# Designing a nanobody against Pelagicoccus cytochrome c

The target is cytochrome c from Pelagicoccus, possibly a single domain of it.

Target sequence: MNTIKLTTIAIGLCTSSSLVASDFDIAAAWEKDCRKCHAEDGSGLTKKGRKLRLKDYRKAEVQAKMSDEEIVKAIKDGVEKDGEFTMNPYAEDYTVEEIHAFIAYIRAMKKE

Starting nanobody, numbered sequentially along the chain: EVQLVESGGGLVQAGGSLRLSCVASGIITNGNYMAWYRQPPGNERDWVATIYGDSIDYADSVKGRFTVSRDNAKNTLYLQMNSLEPEDTATYYCWDANRLIWGQGTLVTVSS

Folding the sequences together gives this model.
Amino acid sequence: MNTIKLTTIAIGLCTSSSLVASDFDIAAAWEKDCRKCHAEDGSGLTKKGRKLRLKDYRKAEVQAKMSDEEIVKAIKDGVEKDGEFTMNPYAEDYTVEEIHAFIAYIRAMKKE
Amino acid sequence: EVQLVESGGGLVQAGGSLRLSCVASGIITNGNYMAWYRQPPGNERDWVATIYGDSIDYADSVKGRFTVSRDNAKNTLYLQMNSLEPEDTATYYCWDANRLIWGQGTLVTVSS
């Protein structure tokens, strides 16, 4: 009940003017909440990422198999295995629009 | 506040081409995560392509037919659509992930 503010309500009106939006620092958010497991480049080649067998977002086949809806669900609800979160839920930390910004960040990780 | 305005949509026959523009009312740079999405009639918004700096990633369904480019001097993102198919019929949206803003959309209709 504490971190989700009136700003989330205003996002639902993004086709209309009136709200002053500041930039979302996607890279800082990734560093804070995602890098320890997923790595800076999304490879998942970290101690935790290897233990959890995280997918390597740099691979085209991995990117092709992920829908935006699946990524939204994973970030919002987290991922559980055997009653334990292997990825924490972030619905109280990020708005739907910020989650879509994470998706753009992830999509940009694919290597040529 | 910054707004995104898409244009260039219209009616085109299958096999044809269209070039969409997304003009930002503020500065965009190579540091912006920008994307194209589309919403087919009666369906959810689907990811089309993402651009960040020189990194560009495309959905499999458009790869090889669509090309994203950016002209930072004009604050404009482009989507060149070639070899259009009826299933490409949708409203196309520009997304700025740093600013968390969507454009209003431009309708593309591909007739068979």
């Amino acid at each position: 009940m504490n971190t989700i503010k009136l700003t989330t309500i205003a996002i639902g009106l993004c086709t209309s003017s009136s709200l002053v939006a500041s930039d979302f620092d996607i890279a800082a958010a990734w560093e804070k909440d995602c890098r320890k497991c997923h790595a800076e480049d999304g490879s998942g080649l970290t101690k935790k990422g290897r233990k959890l067998r995280l997918k390597d977002y740099r691979k085209a086949e991995v990117q092709a198999k992920m829908s935006d809806e699946e990524i939204v669900k994973a970030i919002k609800d987290g991922v559980e295995k055997d009653g334990e979160f292997t990825m924490n839920p972030y619905a109280e930390d990020y708005t739907v629009e910020e989650i879509h910004a994470f998706i753009a960040y992830i999509r940009a990780m694919k290597k040529e | 506040e910054v707004q995104l305005v898409e244009s260039g949509g219209g009616l085109v026959q299958a096999g044809g081409s269209l070039r969409l523009s997304c003009v930002a009312s503020g500065i965009i740079t190579n540091g912006n995560y920008m994307a194209w999405y589309r919403q087919p009639p009666g369906n959810e918004r689907d990811w089309v392509a993402t651009i960040y700096g020189d990194s560009i990633d495309y959905a499999d369904s458009v790869k090889g037919r669509f090309t994203v480019s950016r002209d930072n001097a004009k604050n404009t993102l482009y989507l060149q659509m070639n070899s259009l198919e009826p299933e490409d019929t949708a409203t196309y949206y520009c997304w700025d992930a740093n600013r968390l803003i969507w454009g209003q959309g431009t309708l593309v209709t591909v007739s068979s």

Every structure and outcome here comes from computer prediction, with nothing measured in a lab.

## Candidate 1

What happens with lysine in place of Ile56, in the binder's CDR2?

Result: The mutation is disfavored by the calculation, and the starting design remains the baseline. Ile56 has no lasting contact with the target, and the lysine variant cannot be placed reliably, so the contacts do not explain the loss.

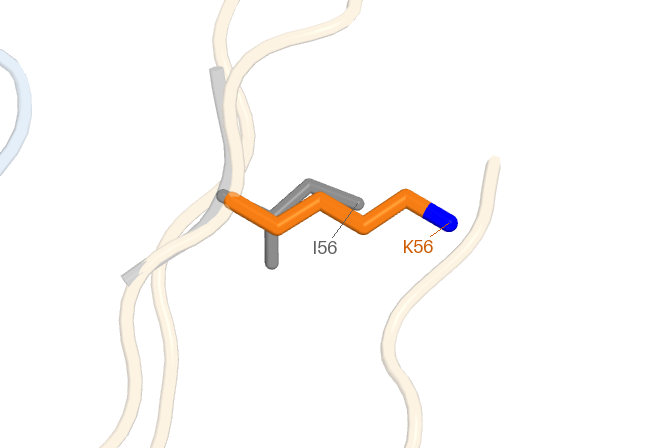
Lysine in place of Ile56, overlaid on the baseline pose, with the old side chain gray, the new one orange and no target residue (blue in these close-ups) near enough to draw. These views use one predicted model apiece and draw its polar contacts as dashes; the description keeps to bonds found in a majority of the models.

## Candidate 2

How does glycine fare in place of Tyr52, also in CDR2?

Result: It comes out ahead in the prediction, and Gly52 joins the baseline. Both residues only graze the target's Ala108, but the binder's Ser55 now packs against that alanine. Removing a bulky ring that contributes little may let the loop settle closer.

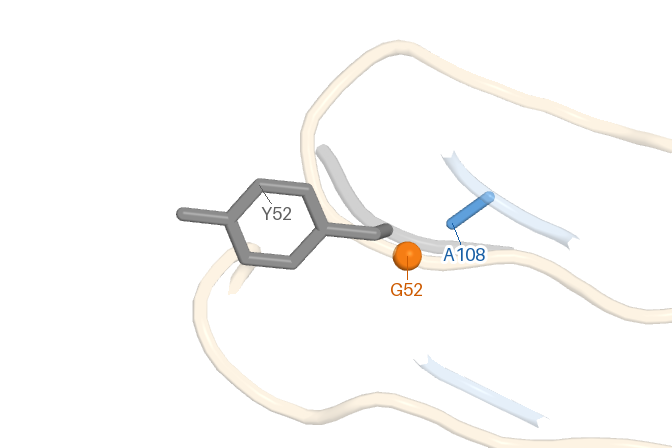
Glycine in place of Tyr52, with the target's Ala108.

## Candidate 3

Does lysine in place of Arg99, in CDR3, make a difference?

Result: The calculation favors it, so Lys99 is carried forward. Arginine only brushes the target's Asp23, whereas lysine forms a salt bridge with it. Both are positive, so the gain probably reflects how well lysine positions its charge.

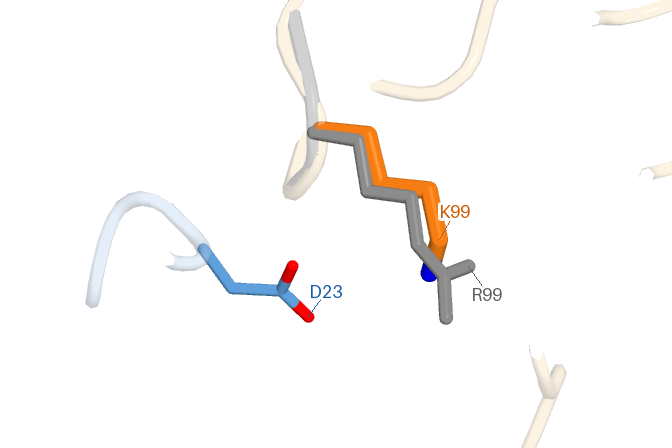
Lysine in place of Arg99, with the target's Asp23.

## Candidate 4

What about threonine in place of Asn98, next door in CDR3?

Result: This candidate comes out far behind, and Asn98 stays. Asparagine packs against the target's Asp23 and makes a backbone-to-backbone hydrogen bond with Phe24. With threonine, no dependable pose emerges. Branching so near the backbone may disturb the loop shape that this bond needs.

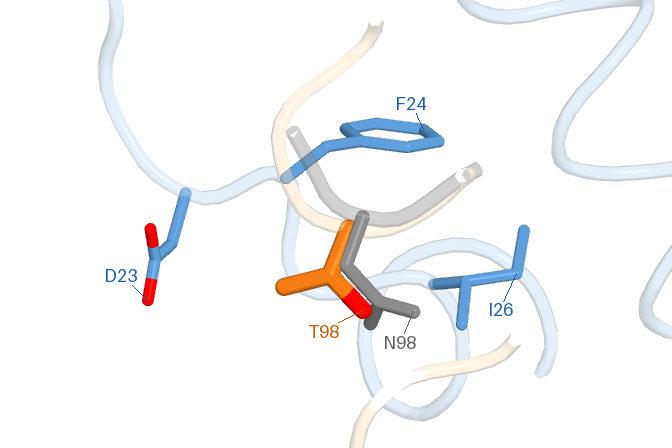
Threonine in place of Asn98, with the target's Asp23, Phe24 and Ile26.

## Candidate 5

What does valine do in place of Tyr33, in CDR1?

Result: It is strongly disfavored, and the baseline keeps Tyr33. The tyrosine lies against the target's Ile26, Ala104, Tyr105 and Ala108, a largely nonpolar helical patch. The valine variant has no trustworthy pose, plausibly because so small a side chain cannot cover that surface.

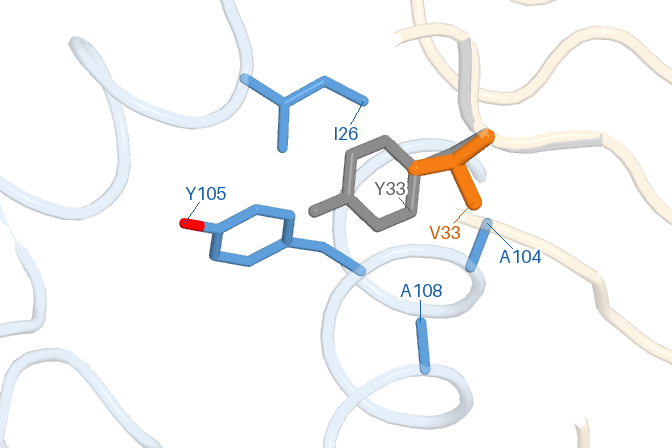
Valine in place of Tyr33, overlaid on the baseline pose, with the target's Ile26, Ala104, Tyr105 and Ala108.

## Candidate 6

How does the design respond to methionine in place of Asn98?

Result: The prediction puts it far behind the baseline, and it is dropped. Asparagine's contacts with the target's Asp23 and Phe24 give way to an uncertain pose. Methionine is unbranched, so branching cannot be the whole story. This site may need asparagine's particular shape and polar amide.

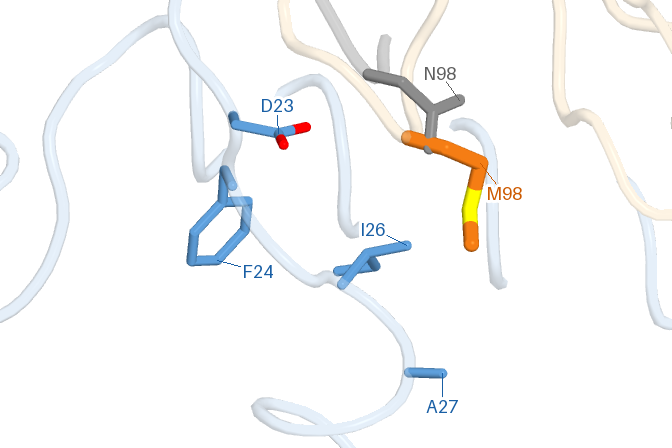
Methionine in place of Asn98, with the target's Asp23, Phe24, Ile26 and Ala27.

## Candidate 7

And phenylalanine in place of Tyr33?

Result: It comes out behind, though less severely than valine, and tyrosine stays. Phenylalanine keeps the packing against the target's Ile26, Ala104, Tyr105 and Ala108, which suggests that the ring does much of the work. Only the hydroxyl is missing, and the contacts do not reveal why it helps.

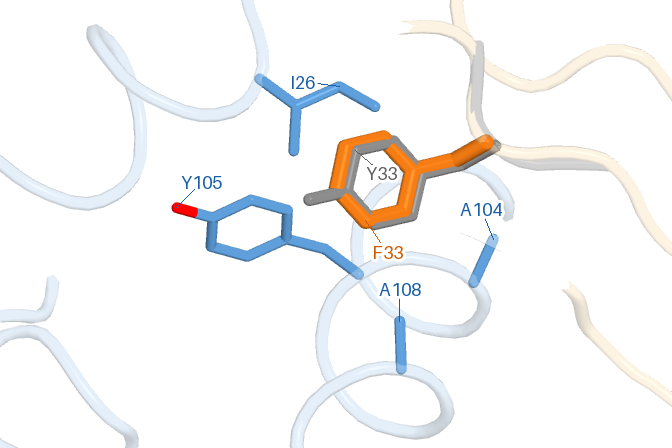
Phenylalanine in place of Tyr33, with the target's Ile26, Ala104, Tyr105 and Ala108.

## Candidate 8

What follows from glutamate in place of Asp57, in CDR2?

Result: The calculation disfavors the mutation, leaving the baseline unchanged. Both acids pack against the target's Lys110 and form a salt bridge with it, so the contacts offer no explanation. The longer side chain may simply be harder to accommodate.

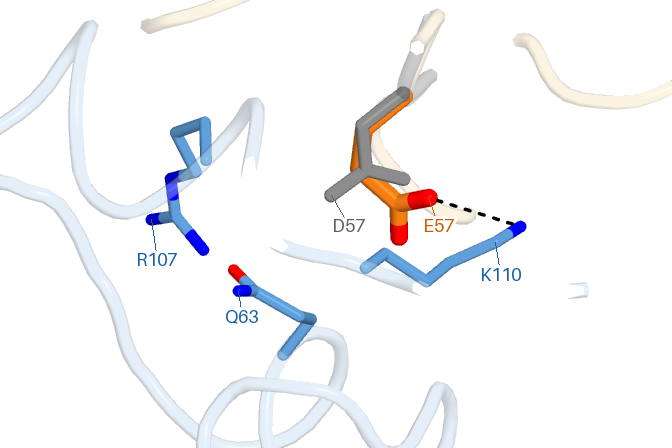
Glutamate in place of Asp57, with the target's Gln63, Arg107 and Lys110.

## Candidate 9

Where does isoleucine in place of Lys99 leave the design?

Result: Far behind in the prediction, so Lys99 is retained. Isoleucine has no charge with which to replace lysine's salt bridge to the target's Asp23, and the variant finds no reliable pose. A nonpolar group probably makes a poor neighbor for this acid.

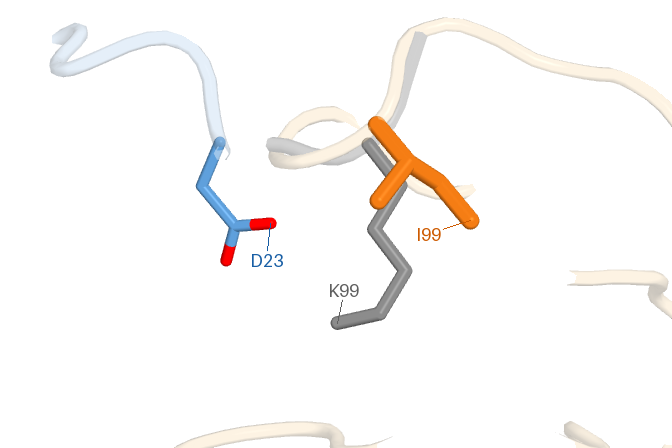
Isoleucine in place of Lys99, overlaid on the baseline pose, with the target's Asp23.

## Candidate 10

What is the effect of tryptophan in place of Ala97, in CDR3?

Result: This candidate is heavily disfavored and is set aside. Ala97 packs against the target's Ala101, one methyl side chain meeting another on a helix. With tryptophan the placement becomes uncertain, most likely because the large double ring has too little room.

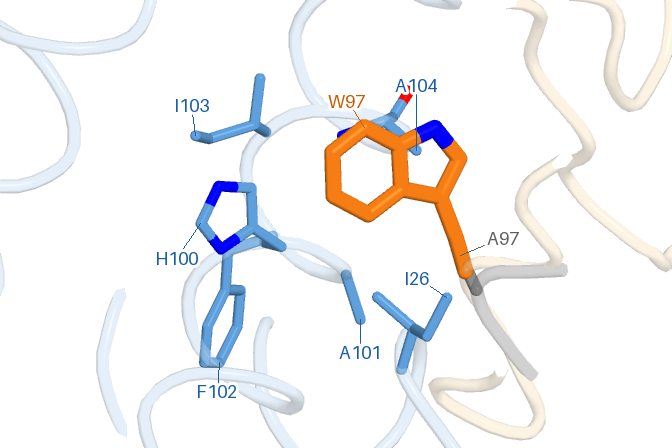
Tryptophan in place of Ala97, overlaid on the baseline pose, with the target's Ile26 and His100 through Ala104.

## Candidate 11

How about tryptophan in place of Thr50, in CDR2?

Result: It falls far behind in the prediction, and Thr50 remains. Threonine fits against the target's Ala104 and Arg107, farther along the same helix. The tryptophan variant lacks a dependable pose, which suggests a snug site suited to a compact residue.

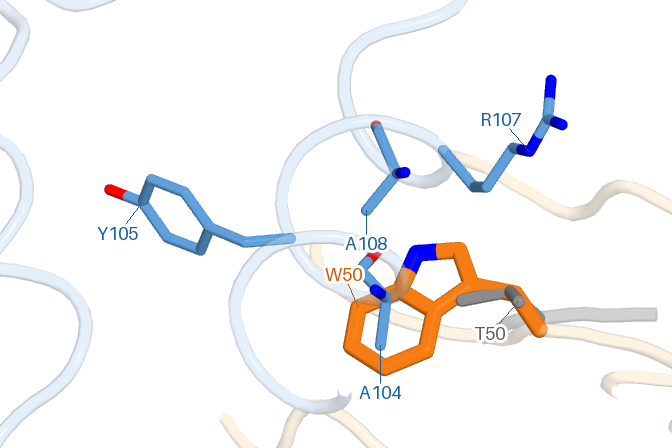
Tryptophan in place of Thr50, with the target's Ala104, Tyr105, Arg107 and Ala108.

## Candidate 12

What changes with phenylalanine in place of Lys99?

Result: The calculation strongly disfavors it, and the baseline holds. The ring cannot form lysine's salt bridge with the target's Asp23, and the binder is no longer placed convincingly. Both positive residues fare better here than either nonpolar one, which points to a need for charge.

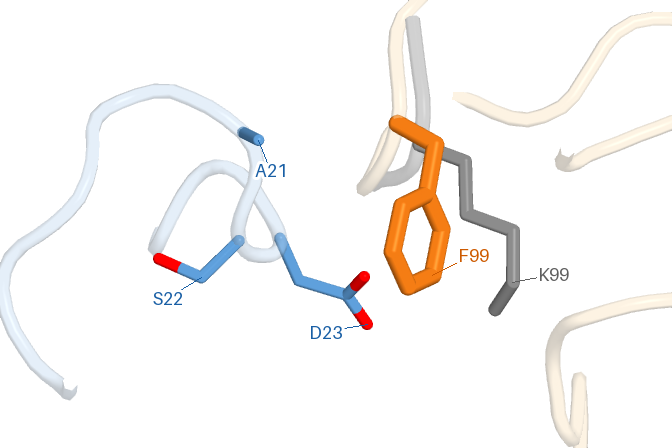
Phenylalanine in place of Lys99, overlaid on the baseline pose, with the target's Ala21, Ser22 and Asp23.

## Candidate 13

What happens with proline in place of Thr50?

Result: Proline comes out far behind and is not kept. Threonine's packing against the target's Ala104 and Arg107 gives way to an unreliable pose, so compactness alone seems insufficient. Proline restricts the backbone and lacks an amide hydrogen, which may distort this stretch of the nanobody.

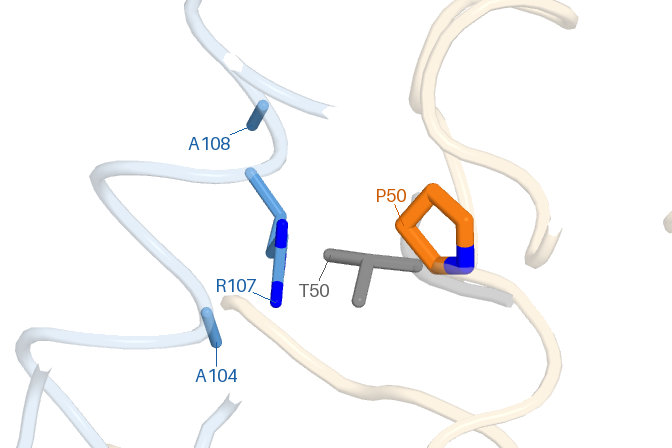
Proline in place of Thr50, overlaid on the baseline pose, with the target's Ala104, Arg107 and Ala108.

## Candidate 14

How does methionine perform in place of Tyr33?

Result: It is disfavored by a wide margin, and Tyr33 stays. Where tyrosine covers the target's Ile26, Ala104, Tyr105 and Ala108, methionine yields no settled pose. Taken with valine and phenylalanine, this suggests that the patch needs a flat aromatic ring as well as nonpolar character.

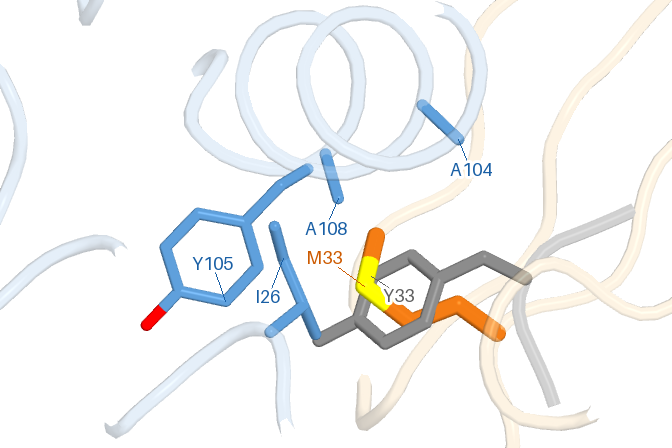
Methionine in place of Tyr33, with the target's Ile26, Ala104, Tyr105 and Ala108.

## Candidate 15

What does threonine do in place of Asp57?

Result: The mutation is favored by the calculation, and Thr57 enters the baseline. The salt bridge from position 57 to the target's Lys110 disappears, but threonine hydrogen-bonds to the backbone of Arg107 and packs against Arg107, Ala108 and Lys110.

Nearby contacts shift too. The binder's Asp60 takes over the salt bridge to Lys110, and its Tyr58 backbone forms hydrogen bonds with the target's Lys110 and Glu112. The binder's Ser55 loses a hydrogen bond to the Lys110 backbone, while its Lys63 no longer sits near that lysine's like charge. A short, neutral residue apparently permits a closer fit than either acid.

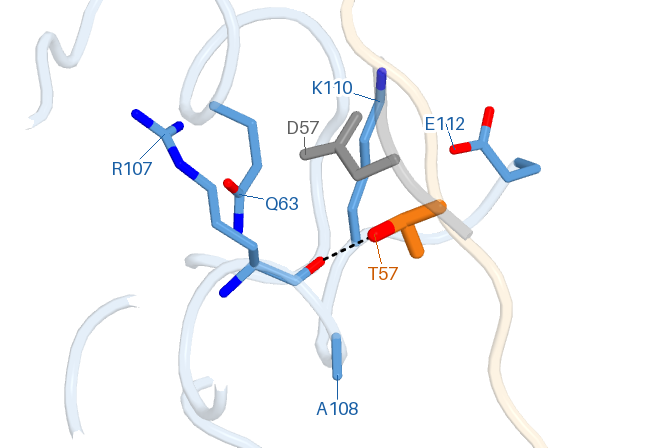
Threonine in place of Asp57, with the target's Gln63, Arg107, Ala108, Lys110 and Glu112.

## Candidate 16

What comes of lysine in place of Gly31, in CDR1?

Result: The prediction is essentially level, and the baseline keeps Gly31. Neither residue makes a persistent contact with the target, so the added charge seems to have no partner.

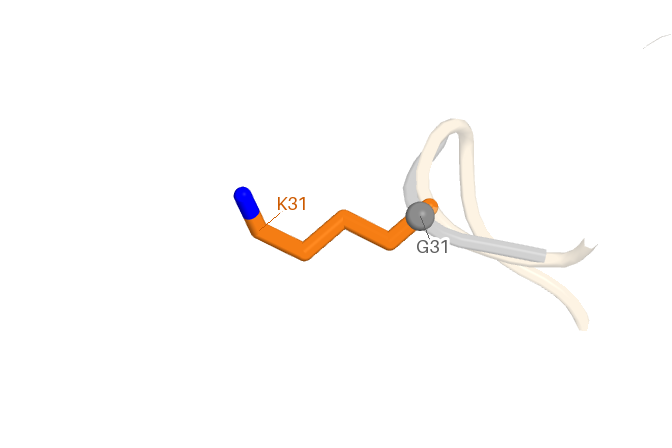
Lysine in place of Gly31, with no target residue near enough to draw.

## What the predictions favor

The best design is candidate 15, which carries Gly52, Thr57 and Lys99. It comes out far ahead of the starting design, and its interface is predicted with confidence.

Final sequence: EVQLVESGGGLVQAGGSLRLSCVASGIITNGNYMAWYRQPPGNERDWVATIGGDSITYADSVKGRFTVSRDNAKNTLYLQMNSLEPEDTATYYCWDANKLIWGQGTLVTVSS

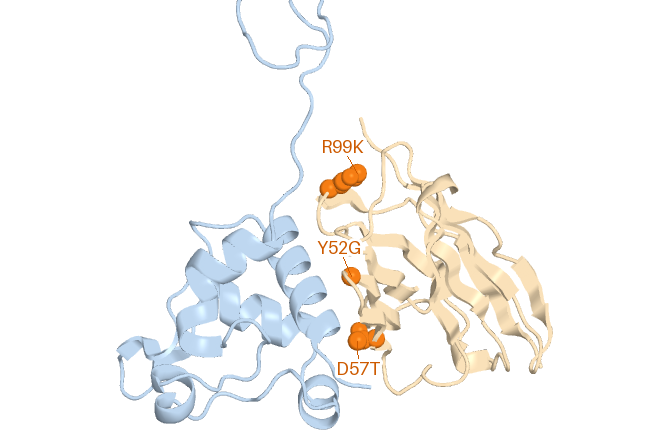
The final complex, with the target pale blue, the binder pale orange and the side chains that differ from the start as orange spheres.

The modelled interface centers on the target's helix from Glu97 to Ala108, together with Ile26. Here the predictions favor an aromatic ring at binder position 33, preferably tyrosine, flanked by compact Thr50 and Ala97 and by glycine at 52. The binder's Trp47, Trp95 and Leu100 also pack against this helix, and its Tyr37 hydrogen-bonds to the target's Asp68, though none of these is tested.

At one edge, the target's Asp23 and Phe24 are best met by Asn98, for packing and hydrogen bonding, and by a positive charge at 99, preferably lysine. At the other, the target's stretch from Arg107 to Glu112 suits small, polar Thr57, with the binder's Asp60 pairing with Lys110 and its Lys63 with Glu112.

The predictions argue against losing the ring at 33, tryptophan at 50 or 97, proline at 50, threonine or methionine at 98, nonpolar residues at 99, lysine at 56 and an acid at 57, even one that forms a salt bridge.